Mutational series of a minibinder against a STAS domain-containing protein

The starting design is a helical minibinder of 89 residues, modelled against a STAS domain-containing protein.

Target sequence: MADALRWRQDDGALRLEGDLDRNTLLPLWQQREALLNDSSVLDVGQVARVDSSGLALLVHFYHQQEQRGKPLAIIGASDRLRTLIQLYNLSEIIPVRPAD

Starting design: SKKTKKIINNVKSLVKEVQEYFPEAIKDAGKAAVKAAEAGDAKKLAKKLQNVIDKIDKIVKKNPSNGLLELFLPLMKVLHKILKKQLNQ

A model of the two together, with the target as the first chain:
């Protein structure tokens, strides 16, 4: 059963929950400028599922904030997300912190 | 090499993902990139992937505010750079 993507924002952290995938990511994408303008941390610790589209979104968010001089710290990465990053040879390009 | 083959497969998968989301956006350019990847031709794939990137860049510039296609652009550019580095070695 698919789980919708939800988020909350507090104290410069954007915290995602649910699935981050091709079927769920569009509302987050559409609101990205407002959300990223006020965030220095992207917490994916409550993300249950991530696919290659979700990975592409994270890469875009990281790259965009790097170019704007507002580094984005991605924290709470699951084993699945870290495996996707390794499969795409992105380990040196997009730093993520593991869950816990 | 094994590393080059993995990069080719990742590029192919990403181009196919974009084709599934946006069947009309990268039409012939996307097909040409997939064909080059299936042939294992890293040099041709690098050239065809640049054409895909250029086409996406054009579309995104026309609609800068909310195109979901824009989402894929940084990852494609990174994979393109990684592929070109392999060819120079």

Structures and binding outcomes alike are computed predictions, and none is measured.

The binder meets the target with helices 1 and 4. Helix 4 supplies a mostly nonpolar face. Its Leu71 sits among target Leu25, Trp29, Ala56 and Leu57, flanked by binder Leu68 and Phe72, while binder Leu75, Val78 and Leu79 extend the patch toward target Tyr88, Leu90 and Ile93. Along one edge, binder Glu70 and Pro74 lie against target His60. Helix 1 is more polar, with Asn10 reaching target Leu87, and Glu17, Glu20 and Tyr21 gathered around target Arg22. Each variant is compared with the reference, the best design so far, which is initially this one.

E70I has a strongly negative predicted effect. In the reference, binder Glu70 forms a salt bridge with target Arg32 and both hydrogen bonds to and rests against target His60. Isoleucine can make neither polar bond, which may be why the variant has no reliable placement on the target.

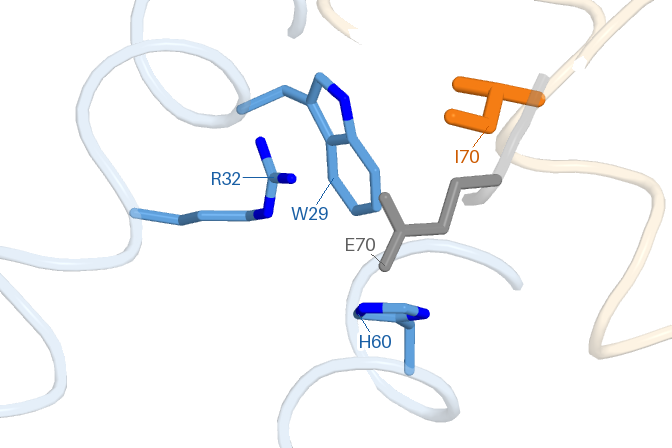
E70I with the old side chain in gray, the new one in orange, and target Trp29, Arg32 and His60 in blue. The close-ups each come from a single predicted structure, whose polar contacts are dashed; some don't hold up in repeat predictions, and the text doesn't count them.

F72I underperforms in silico by a wide margin. Binder Phe72 lies over target Ser53 and Ala56, small residues that let a flat ring come close. The variant's binding geometry is uncertain, but a shorter, β-branched side chain probably covers this surface poorly.

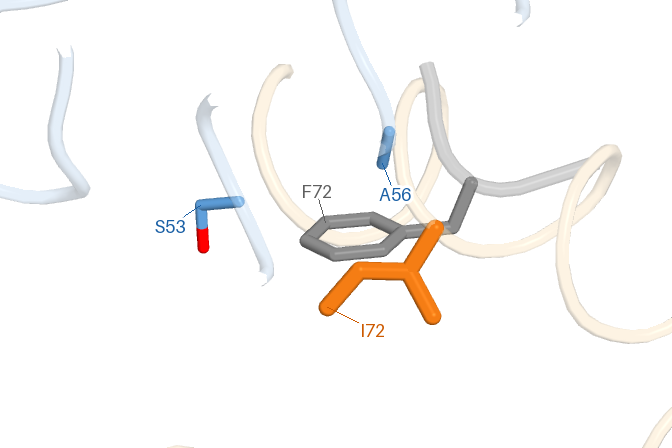
F72I beside target Ser53 and Ala56.

For E70L, the predicted effect is large and negative, and no trustworthy complex emerges. Leucine suits a helix better than isoleucine, yet both fare badly here. The likely common cause is the loss of the carboxylate that engages target Arg32 and His60.

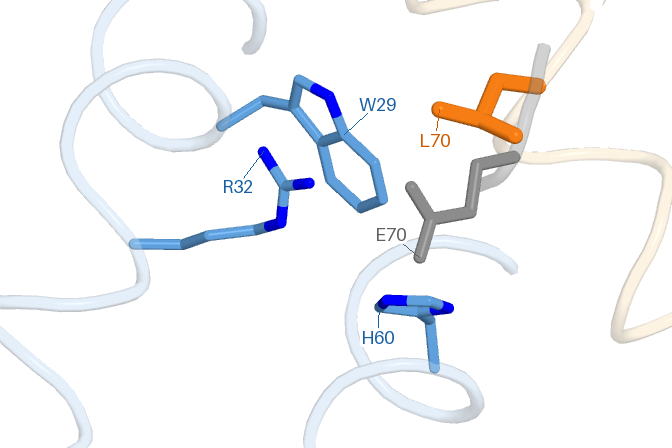
E70L near target Trp29, Arg32 and His60.

N10I leaves the prediction essentially unchanged. This helix 1 position gives up its hydrogen bond to the backbone of target Leu87 but still rests on target Tyr88. The salt bridge from binder Glu17 to target Arg22 also disappears. Either these polar contacts contribute little or the nonpolar side chain offsets their loss. The reference keeps Asn10.

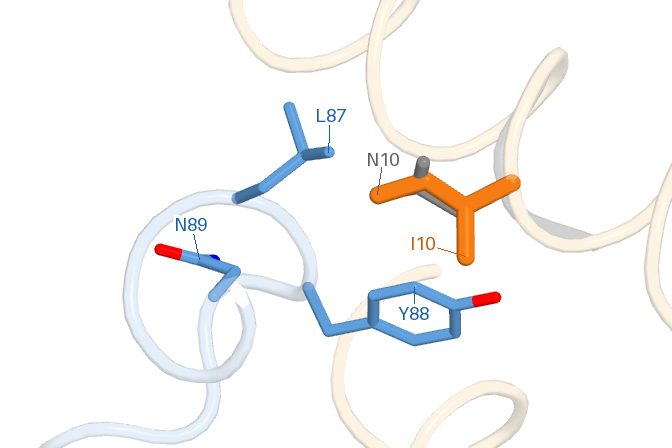
N10I with target Leu87, Tyr88 and Asn89.

L68Y/L71S/I82V underperforms the reference in silico. All three mutations fall in helix 4, where Leu68 covers target Leu26 and Trp29, Leu71 fills the adjoining hydrophobic patch, and Ile82 only grazes the target. The variant cannot be placed with confidence. A small polar serine at position 71 is a plausible culprit, although the mutations are not tested separately.

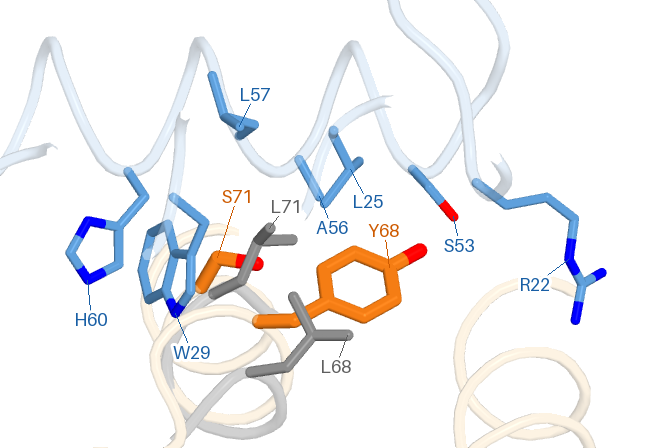
L71S and L68Y, with the variant laid onto the earlier design's pose, among target residues including Leu25, Trp29, Ala56 and Leu57.

The predicted effect of E17A is neutral. In helix 1, Glu17 pairs with target Arg22 and hydrogen bonds to target Ser53, but it also sits near the like charge of target Asp51. Alanine merely brushes target Ser52 and Ser53. Removing attraction and repulsion together may leave the balance where it was, and the reference stands.

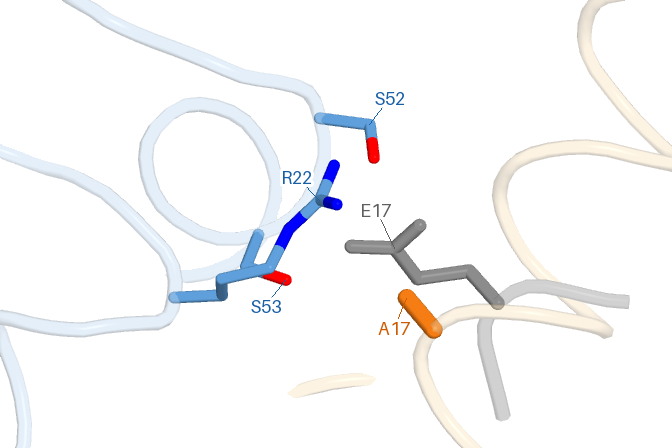
E17A facing target Arg22, Ser52 and Ser53.

N10D/L71P/L79K falls far below the reference in silico, with no dependable bound arrangement. Proline is likely to distort helix 4 just where Leu71 meets the hydrophobic patch. The other two mutations put charges at binder positions that lean on target Tyr88. Any of these could contribute.

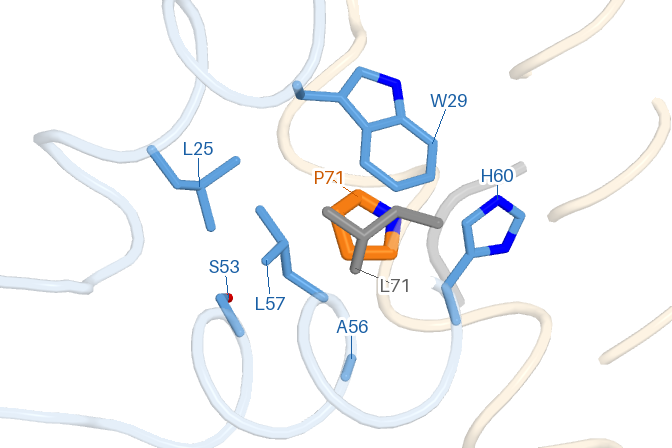
L71P amid target Leu25, Trp29, Ala56 and Leu57.

With A25V/P64K/N88Q, the predicted effect is negative and the pose is uncertain. Binder Ala25 and Pro64 lie in loops, and binder Asn88 is near the end of helix 4. None touches the target consistently, so the contacts do not explain the result.

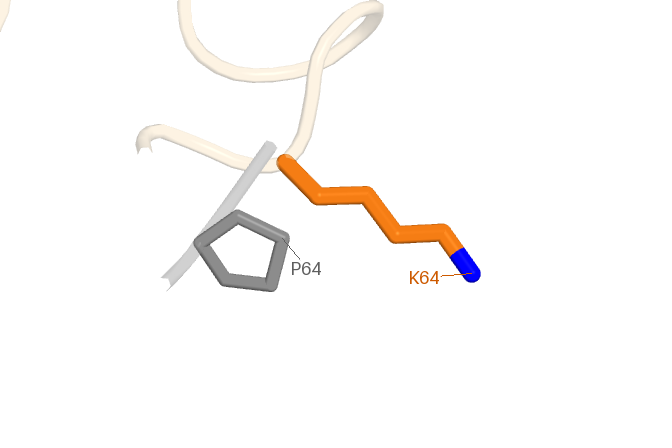
P64K, with no target residue near enough to draw.

A42L/N66K/P74L underperforms severely in silico. Binder Ala42 in helix 3 has no lasting target contact, the loop residue Asn66 skims target Trp29 and Arg32, and binder Pro74 rests on target His60 and His63. No reliable model shows where the new side chains go. A lysine near target Arg32 could be repelled, but the loss cannot be assigned to one mutation.

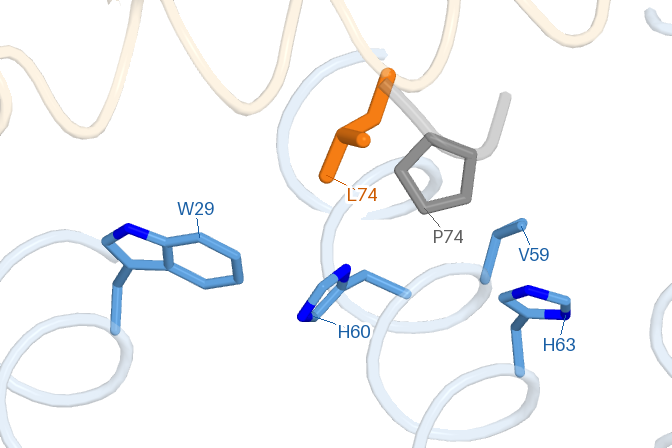
P74L with target Trp29, Val59, His60 and His63.

A46I has a negative predicted effect and leaves the complex poorly defined. Binder Ala46 in helix 3 makes no persistent contact with the target, so the interface offers no explanation. The larger side chain might disturb the binder's own packing.

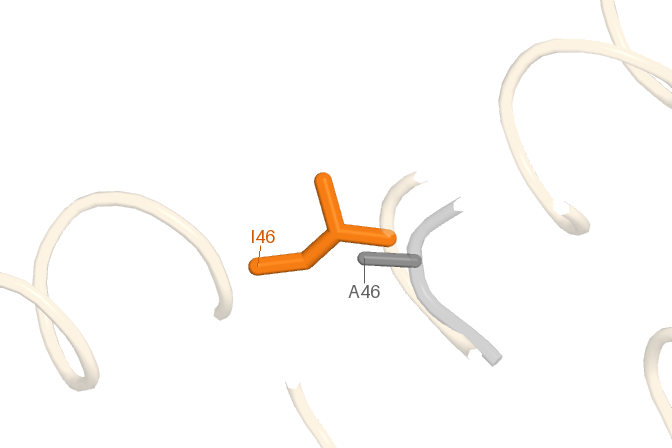
A46I, too far from the target for any of its residues to appear.

E17G underperforms in silico, and the variant finds no convincing pose. Glycine removes the side chain that reaches target Arg22 and Ser53, but alanine gives up the same bonds at no apparent cost. The difference points to glycine's flexibility, which may loosen helix 1.

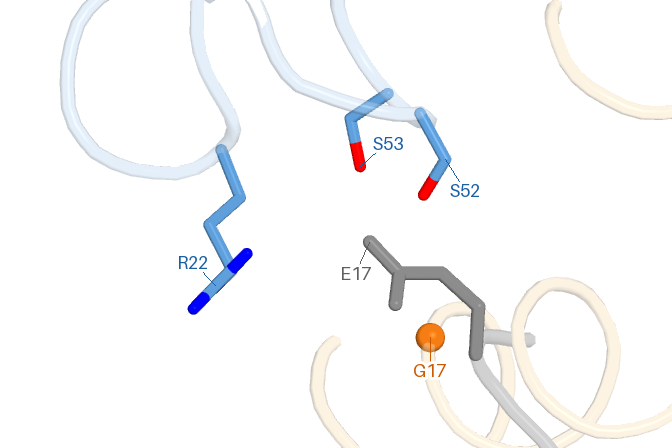
E17G opposite target Arg22, Ser52 and Ser53.

K6Q outperforms the reference in silico by a wide margin. Binder Lys6 in helix 1 has no stable partner on the target, whereas glutamine settles against target Leu87. Farther along the helix, Glu17 gains packing against target Ser53, and Glu20 against target Arg22. A neutral amide may be easier than a charged amine to hold beside leucine, letting the helix seat more closely. This variant becomes the reference.

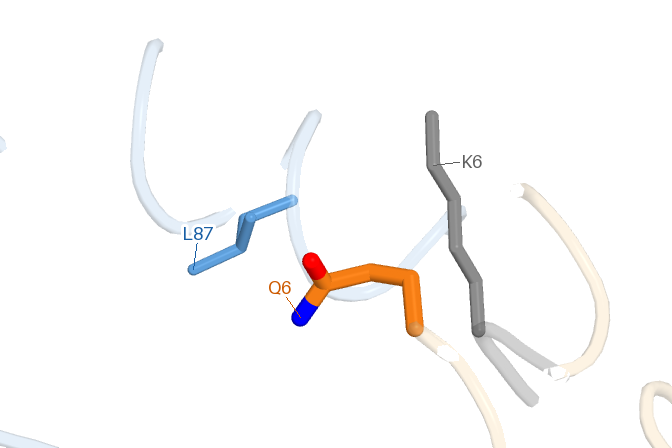
K6Q next to target Leu87.

The predicted effect of E20A/L68D/P74F is negative. Binder Ala20 loses the salt bridge and packing with target Arg22. Binder Asp68 pairs with that arginine instead, giving up leucine's cover of target Leu26 and Trp29. Binder Phe74 touches target Val59 and His60, where proline touched His60 and His63. Binder Glu17 also trades its bonds to target Arg22 and Ser53 for one to Ser52, and no longer lies near target Asp51. The lost nonpolar packing may outweigh the new contacts, though no mutation is isolated.

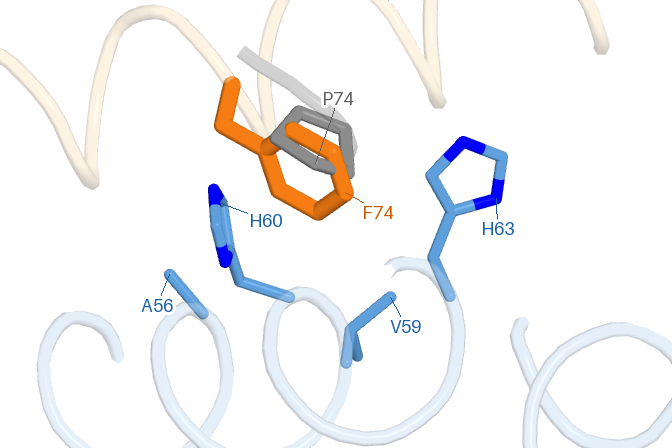
P74F against target Ala56, Val59, His60 and His63.

K12M performs on a par with the reference in silico. Neither lysine nor methionine at this helix 1 position engages the target steadily, and the mutation is not carried forward.

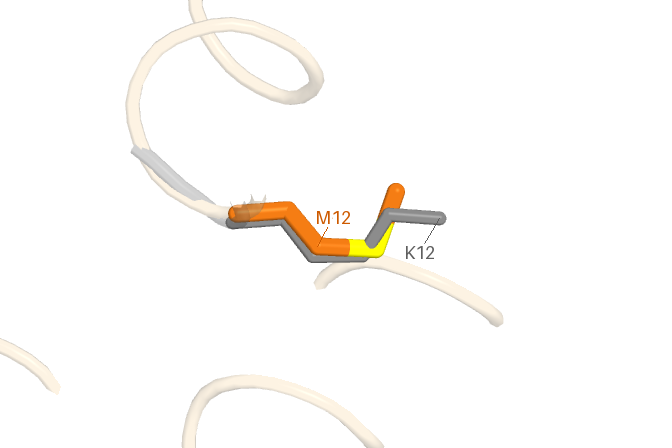
K12M, with no target residue in drawing range.

For L75M, the predicted effect is positive. In the current reference, Leu75 of helix 4 contacts target Leu55, Ala56, Val59, Tyr88 and Leu90, and methionine keeps the same partners. The contacts alone therefore do not account for the gain, though a flexible, unbranched chain may fit this pocket more comfortably. Met75 joins Gln6 in the reference.

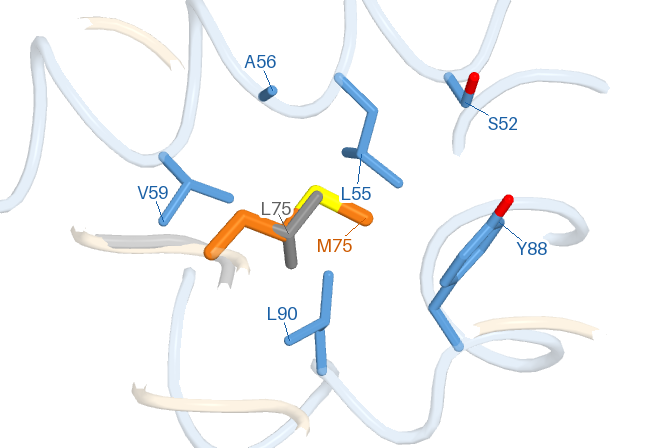
L75M surrounded by target Leu55, Ala56, Val59, Tyr88 and Leu90.

F72Y/P74I/I82L outperforms the reference in silico. Binder Tyr72 hydrogen bonds to target Arg22, replacing phenylalanine's packing on target Ser53 and Ala56. Binder Ile74 keeps target His60 and reaches Trp29 in place of His63, while binder Leu82 rests on target Asn89 as isoleucine did. Replacing proline may also make helix 4 more regular.

The rest of the interface adjusts as well. Binder Lys3 now touches target Asn89, binder Leu68 touches target Arg22, and binder Glu17 switches its hydrogen bond from target Ser53 to Ser52. Hydrogen bonds are lost between binder Tyr21 and the backbone of target Arg22, and between the backbone of binder Gly67 and target Trp29. The gain belongs to the three mutations together, and all are carried forward.

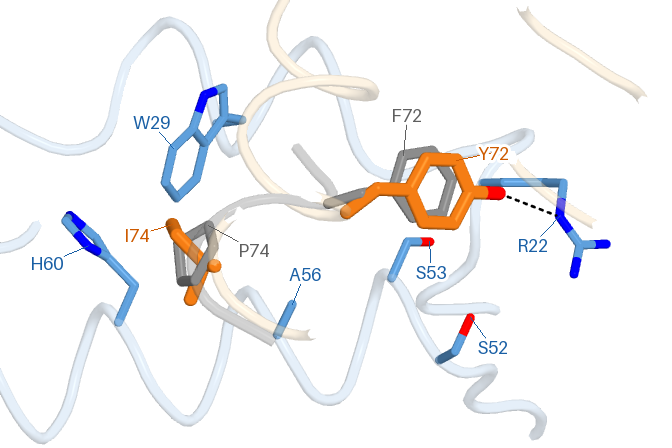
P74I and F72Y, with the old binder laid onto the new pose, near target Arg22, Trp29, Ser53, Ala56 and His60.

M75L has a positive predicted effect. Binder Met75 now contacts target Leu55, Ala56 and Leu90, and the restored leucine contacts target Ser52, Ala56 and Tyr88. Binder Gln6 gains hydrogen bonds to target Asn89 and the backbone of Leu87, and binder Glu17 is no longer close to target Asp51. Since methionine was favored earlier, the preference here appears to depend on the surrounding helix 4 residues and how they seat the binder. The reference takes Leu75.

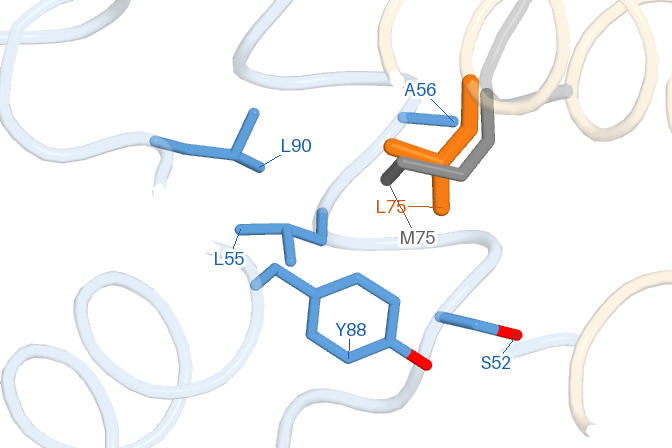
M75L among target Ser52, Leu55, Ala56, Tyr88 and Leu90.

K58D makes no appreciable difference in silico. The charge reversal lies in helix 3, where neither side chain holds a contact with the target, and the reference keeps Lys58.

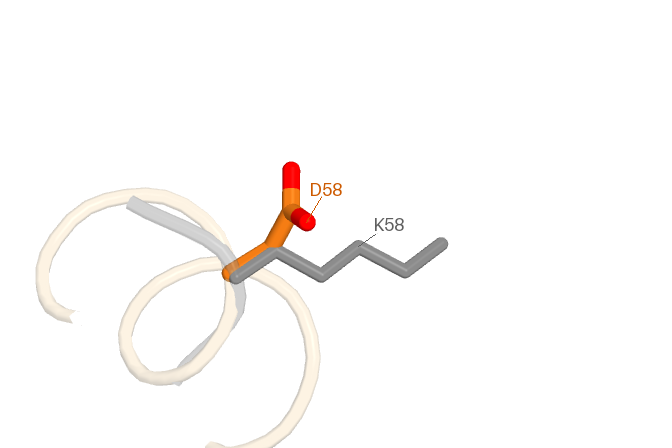
K58D, with no target residue close enough to show.

The best design overall is the starting sequence with K6Q/F72Y/P74I/I82L. It far outperforms the start in silico, and its interface is predicted with confidence.

Final design: SKKTKQIINNVKSLVKEVQEYFPEAIKDAGKAAVKAAEAGDAKKLAKKLQNVIDKIDKIVKKNPSNGLLELYLILMKVLHKLLKKQLNQ

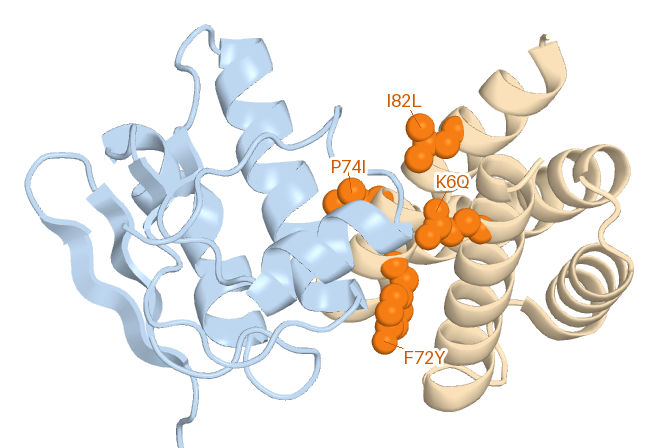
The whole final complex, with the target in pale blue, the binder in pale orange and the side chains that differ from the start as orange spheres.

Against this target, the predictions favor a nonpolar helical face bordered by specific polar partners. On binder helix 4, Leu71 fills the patch formed by target Leu25, Trp29, Ala56 and Leu57, while Leu75 and Leu79 cover target Tyr88. Position 75 takes leucine or methionine depending on its neighbors. At the border, binder position 70 favors glutamate opposite target Arg32, and position 72 favors an aromatic ring. Binder Tyr72 bonding to target Arg22, Ile74 on target Trp29 and His60, and Leu82 on target Asn89 and Ile93 are supported as a set. On helix 1, the clearest preference is glutamine over lysine at position 6, beside target Leu87 and Asn89, whereas position 10 tolerates isoleucine and position 17 alanine.

In the binder, the predictions disfavor aliphatic replacements for Glu70, isoleucine at 72 or 46, and glycine at 17. On the weaker evidence of combined mutations, they also argue against serine or proline at 71 and against charges at 68 or 79 on the nonpolar face.